Q: The target is a DUF4158 domain-containing protein from Thermomonas, with this sequence: MLAVKRKQMAAIGEVQLRNNLADFLGRHVDGLSSLPLDRLDAELDAIIAYCRKAGLKSQRAVASYALACSLFGNQRVAGDPSIIGVLADRSSSQLDRALLIEMWTAAAYGDYRRTQGG

The starting design is a 66-residue minibinder: SSELLGLAAQFFSNSGPDDLEERIKDEVLQRFGDEIAAAGSAEEFNDFVRRYKRAAREEVERRRRQ

Structure prediction before any mutation:
Amino acid sequence: MLAVKRKQMAAIGEVQLRNNLADFLGRHVDGLSSLPLDRLDAELDAIIAYCRKAGLKSQRAVASYALACSLFGNQRVAGDPSIIGVLADRSSSQLDRALLIEMWTAAAYGDYRRTQGG
Amino acid sequence: SSELLGLAAQFFSNSGPDDLEERIKDEVLQRFGDEIAAAGSAEEFNDFVRRYKRAAREEVERRRRQ
């Protein structure tokens, strides 16, 4: 009985995280604000499921990965050798993983802007 | 860019204001801001990762001695 209530509360927490991510990304990332909400929700469910498999558990760690995916696409992020290396280091804390993914995103975005220079 | 990353970090932080290690690591990471934006390769990124981890560890240890 108590385990069922805790499982239900955990499921609510995961839905709340997805909803908060959808709200944040839809407001702040161009291109996502025009997506139907059910499409954005489905994309985020897939990203969160991958994060769980990859060992990203904290809200900040999951958000950092989701933001990277929103900017560059799921396949590019998951296949990037630097991201793979960050996730493979099992000794890294959730905070370290979040900060390093944020650093990767900043570097990748800076490189994108340089190559778009006209 | 860095503003969006900062907003996301604030919005999704679970640790709260009392997590000294998170504050220290955030401060150390901010010192690499311009170098991070200039990184053009995976090799340069891996070098930043190594330098960040060392700087963050040293700063945490330094503040604990105070």

A: All structures and binding effects described here are computed predictions, not laboratory measurements.

Q: Does L7A+F12D+I36L in the binder leave predicted binding increased, decreased, or unchanged?

A: About unchanged, so the starting design remains the reference. Binder F12 lies among target L17, N20, L21, F24, Q59 and A63. Aspartate gives up that largely hydrophobic pocket but forms a salt bridge with target R60 as the binder shifts, which may offset the loss. Binder A7 still touches target F24, while L36 keeps target M103 and loses A107.

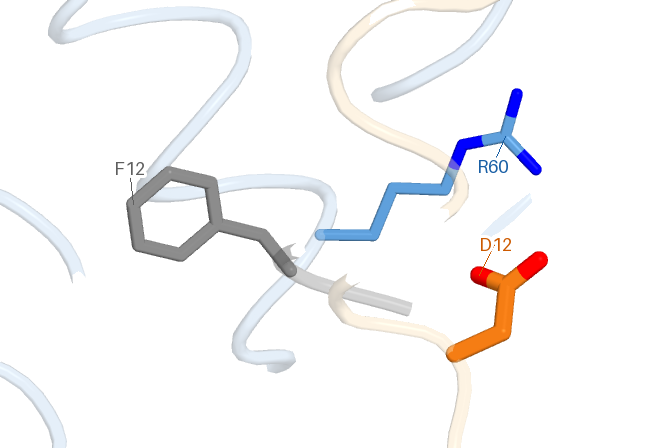
F12D beside target R60, with the old binder laid onto the new pose, the old side chain gray, the new one orange and the target residue blue. In every panel, a dashed line is a polar contact in that particular model; the text follows the consensus of the predictions, so the two can differ.

Q: Up, down, or flat: where does L7F+L29P+Y52E take binding?

A: Down, by prediction, and the design cannot be placed reliably on the target. In the reference, binder L7 touches target F24, L29 meets target L99 and M103, and Y52 rests on target L100. Proline could disrupt the binder's second helix, and glutamate suits a leucine surface poorly, but no single mutation can be blamed.

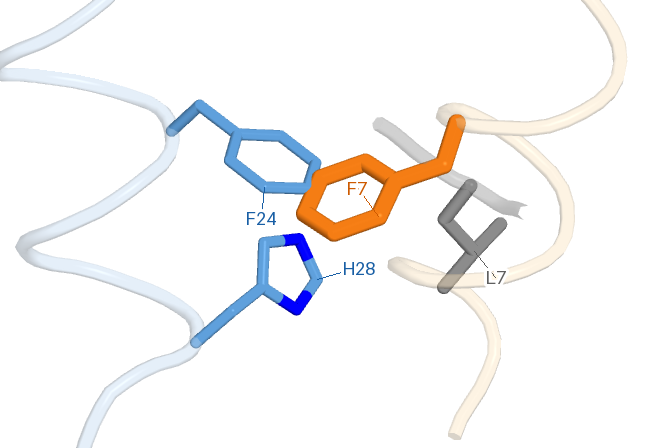
L7F near target F24 and H28, with the variant laid onto the reference pose.

Q: If the binder carried I36V, would its binding get stronger?

A: No, predicted binding stays about the same. Binder I36, in the second helix, touches target M103 and A107, and the shorter valine reaches only M103. The A107 contact therefore seems dispensable in this design.

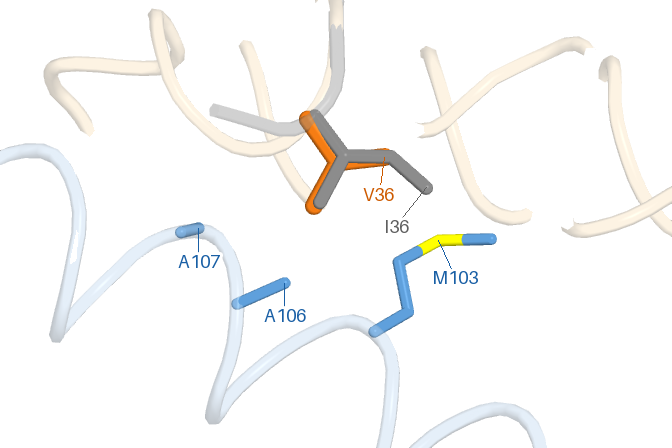
I36V with target M103, A106 and A107.

Q: Is F45L expected to increase affinity?

A: No, a decrease is expected. Binder F45, in the third helix, sits against target S82, M103 and W104. With leucine, the binding arrangement becomes uncertain. Since this is the only mutation, the patch probably needs the size or flat face of the aromatic ring, beyond mere hydrophobicity.

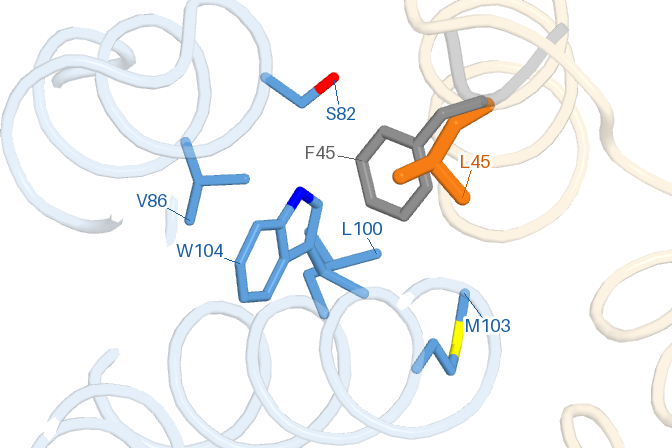
F45L with target S82, V86, L100, M103 and W104.

Q: Will the target be bound less tightly after E21V+E22Y+I36W?

A: Yes, less tightly in the prediction, which yields no dependable complex. In the reference, binder E21 only grazes target L95, while E22 rests on it and forms a salt bridge with target R60. Tyrosine removes that charge, and tryptophan may be too bulky beside target M103 and A107. Either could contribute.

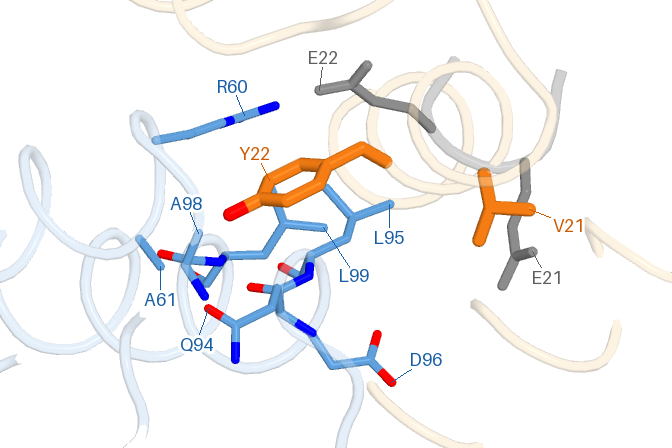
E21V+E22Y laid onto the reference pose, near target R60, L95, D96 and L99.

Q: How would you classify binding with F11L+A39M+Y52P: increased, decreased, or unchanged?

A: Decreased, as modelled, with a placement too uncertain to show new contacts. In the reference, binder F11 touches target N20 and F24, the loop residue A39 makes a backbone hydrogen bond to target R114, and Y52 meets target L100. Proline within the third helix is a plausible culprit, though it is not tested alone.

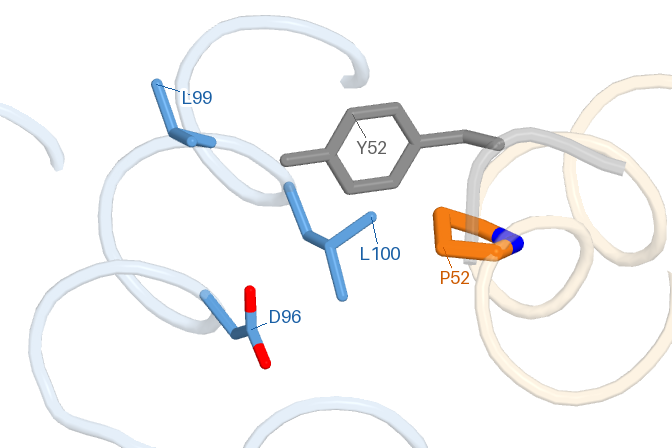
Y52P laid onto the reference pose, near target D96, L99 and L100.

Q: Does binding go up, go down, or stay flat with F12S+A37E?

A: Up, by a large predicted margin, and this design becomes the reference. Binder S12 touches only target Q59 and R60, vacating the hydrophobic pocket. Binder E37 keeps the backbone hydrogen bond to target R114 and adds contact with A106. The whole binder shifts, moving its L4 from target F24 and H28 to L71, T105 and Y109. The gain may come from this new seating, and neither mutation can take the credit alone.

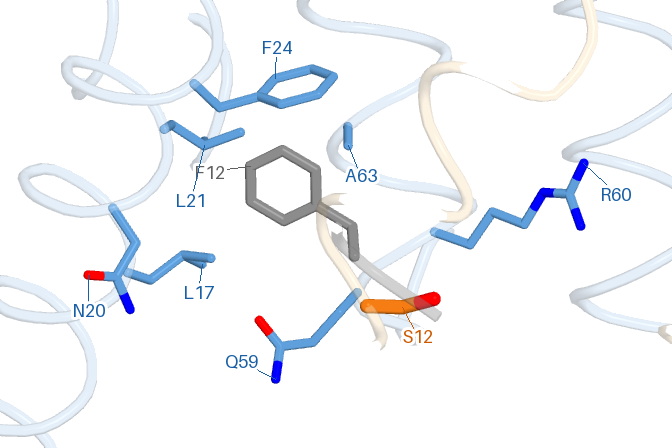
F12S with target L17, N20, L21, F24, Q59, R60 and A63.

Q: Would adding A38L make binding stronger?

A: Yes, it is predicted to get stronger, and A38L joins F12S+A37E in the reference. Alanine and leucine alike only brush target R114 from the binder's second helix. Elsewhere, binder E21 approaches the like-charged target D96, and binder F45 loses target A107. These contacts do not explain the improvement.

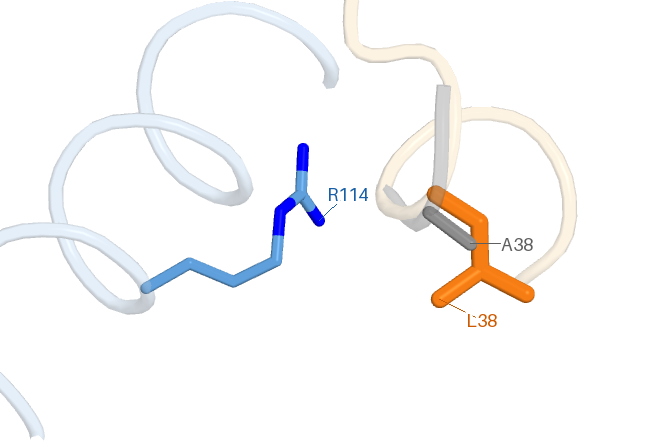
A38L beside target R114.

Q: Should we expect higher affinity from F11E+S12F+F48V?

A: Yes, an increase is expected, and all three mutations enter the reference. Beforehand, binder F11 occupies the pocket that F12 fills in the starting design, around target L17, L21, F24 and A63. Now F12 takes it back, while E11 lies against target F24 and forms a salt bridge with R27. Binder V48 makes only marginal contact with target M103, where F48 rests directly on it. A filled pocket with an added charge pair is a likely reason for the gain, although the mutations act together.

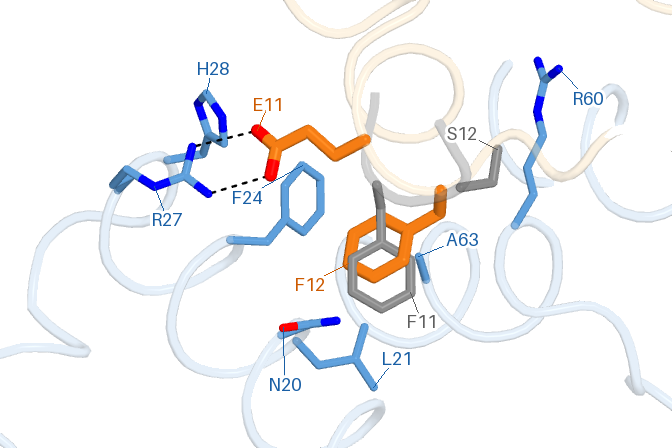
F11E+S12F with target N20, L21, F24, R27, H28, R60 and A63.

Q: Is the target held less tightly after K25W?

A: No, about equally tightly by prediction, so the reference keeps K25. This second-helix lysine pairs with target D96 and touches L99. Tryptophan keeps the L99 contact without the salt bridge, and binder F45 gains target L100. Either the bridge contributes little or hydrophobic contact makes up for it.

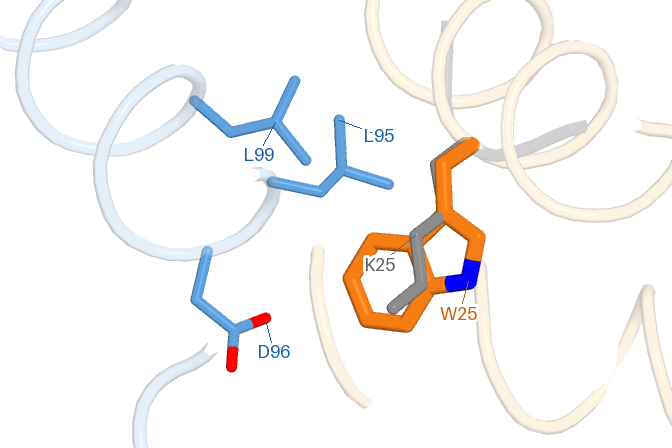
K25W with target L95, D96 and L99.

Q: Is binding increased, decreased, or unchanged by E11K+E22Q+L38V?

A: Greatly decreased, according to the prediction. Binder K11 still touches target F24 and Q22 still touches target L95, but the salt bridges to target R27 and R60 are gone. Binder V38, like leucine, only skims target R114, and binder L4 slips from target T105 and Y109 back to F24 and H28. Losing the acidic partners of both arginines is the likeliest cause, perhaps worsened by lysine's positive charge.

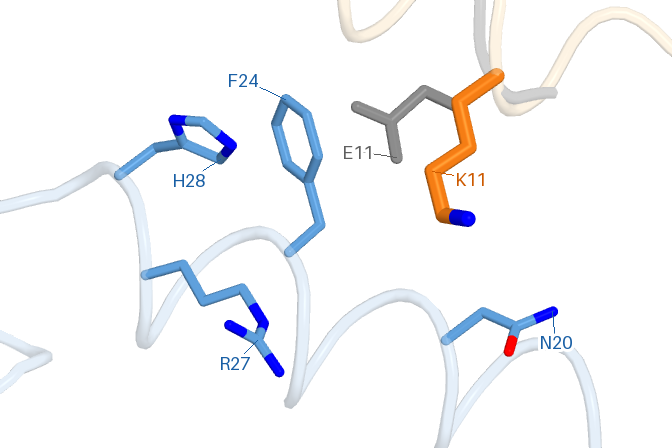
E11K with target N20, F24, R27 and H28.

Q: Up, down, or flat for A8E+A9G?

A: Down, and the computed drop is large. Binder A8, in the first helix, lightly contacts target F24, R60, A63, S64 and E102. Glutamate there puts a negative charge near E102. Binder G9 loses alanine's faint contact with target R60, and binder L4 and L5 lose target T105 and A106, respectively. Charge repulsion and a helix loosened by glycine could both contribute.

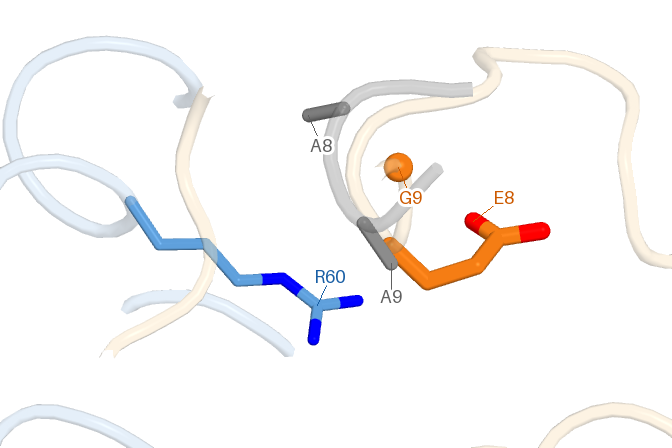
A8E+A9G near target R60, with the old binder laid onto the new pose.

Q: If the binder carried E11F+Q30Y, would it bind more strongly?

A: No, it is predicted to weaken instead. Binder F11 touches target N20 and F24 but cannot form the salt bridge with R27, and binder F12 loses its contact with target R60. Position 30 makes no consistent target contact as either residue. That points toward glutamate being preferable at 11 when F12 holds the pocket, though an indirect effect of Q30Y remains possible.

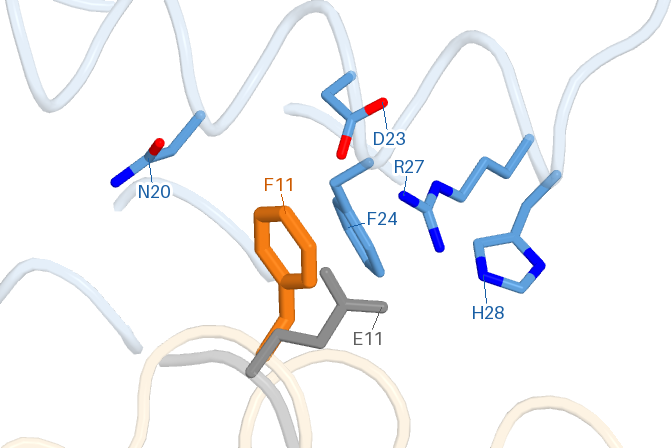
E11F with target N20, D23, F24, R27 and H28.

Q: Is A8L expected to raise affinity?

A: No, a decrease is expected. Leucine presses against target F24, A63, S64 and L67, where alanine makes only light contacts. Meanwhile, binder L4 leaves target T105 and Y109 for F24, H28 and L67, and binder L7 loses target H28. The larger side chain seems to displace the start of the binder, so more local contact need not mean a better overall fit.

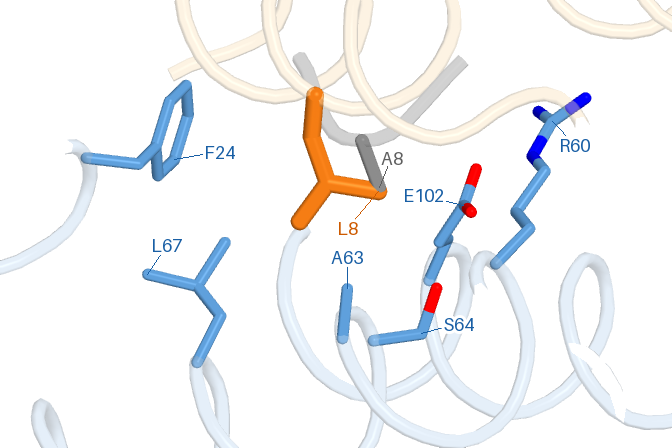
A8L with target F24, R60, A63, S64, L67 and E102.

Q: Will F12D+E22Y leave the target less tightly bound?

A: Yes, far less tightly, as modelled. Binder D12 abandons the hydrophobic pocket and finds no lasting partner, while Y22 keeps target L95 but loses the salt bridge to R60. In the earlier design that tolerates F12D, the aspartate pairs with target R60, and binder F11 and E22 are both present. Here those possible supports are missing, though the cost cannot be divided between the mutations.

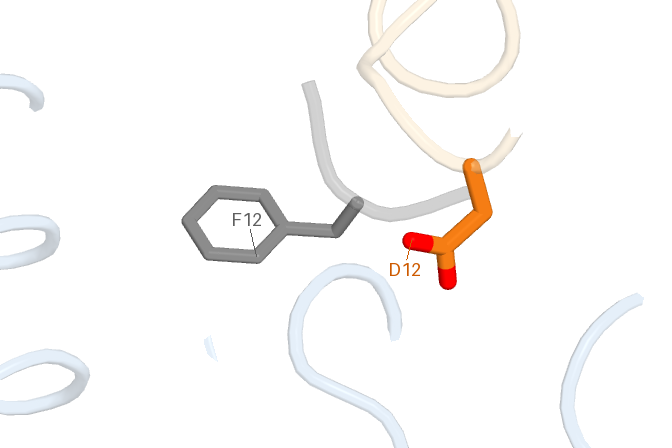
F12D with the old binder laid onto the new pose and no target residue close enough to draw.

Q: Would you class binding after Y52Q as increased, decreased, or unchanged?

A: Sharply decreased in the prediction, with no trustworthy placement of the binder. In the reference, binder Y52 lies against target M103 from the third helix. Glutamine is smaller, flexible and polar, so the ring probably provides important packing against the methionine, and it may also support the binder's own fold.

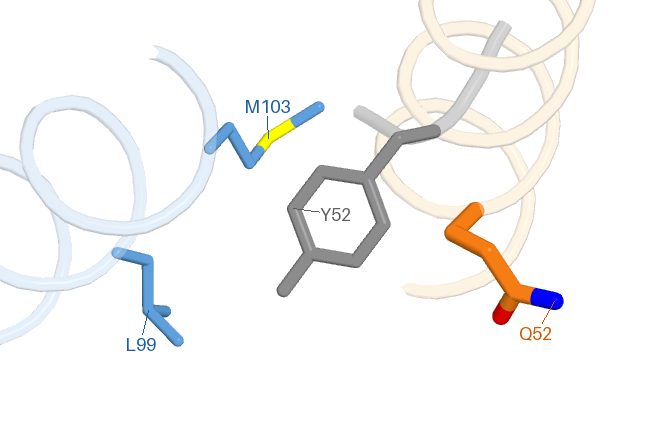
Y52Q laid onto the reference pose, near target L99 and M103.

Q: Which design ranks highest overall?

A: The one carrying F11E+A37E+A38L+F48V, with phenylalanine restored at position 12. Its predicted binding is far better than that of the starting design, and its interface is modelled with confidence.

Its sequence is: SSELLGLAAQEFSNSGPDDLEERIKDEVLQRFGDEIELAGSAEEFNDVVRRYKRAAREEVERRRRQ

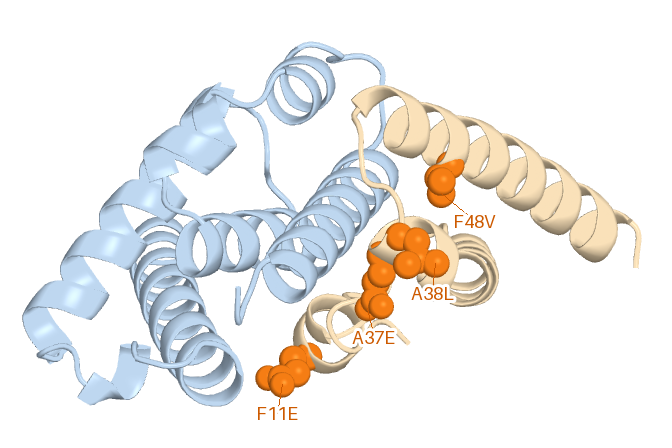
The whole final complex, with the target pale blue, the binder pale orange and the side chains that differ from the start as orange spheres.

Q: What does this target want from a binder?

A: The predictions favor aromatic side chains on two hydrophobic patches. Binder F12 fills the pocket around target L17, L21, F24 and A63, although F11 can stand in when the binder shifts. Binder F45 and Y52 cover the region around target M103, supported by binder L29, I36 and V49. Both F45L and Y52Q lower predicted binding on their own.

They also favor acidic partners for the target's arginines: binder E11 for R27, and binder E22 and D26 for R60. The evidence for E11 and E22 comes from combined mutations, and that for D26 from contacts alone. Binder position 8 does best as a small alanine, with L4 seated on target T105 and Y109. Binder L38 helps for unclear reasons, while K25W and I36V are tolerated.

The predictions argue against bulk or negative charge at binder position 8, removing the acids at 11 and 22, and losing the rings at 45 and 52. Proline or glycine substitutions within the helices also look best avoided, though each appears only alongside other mutations.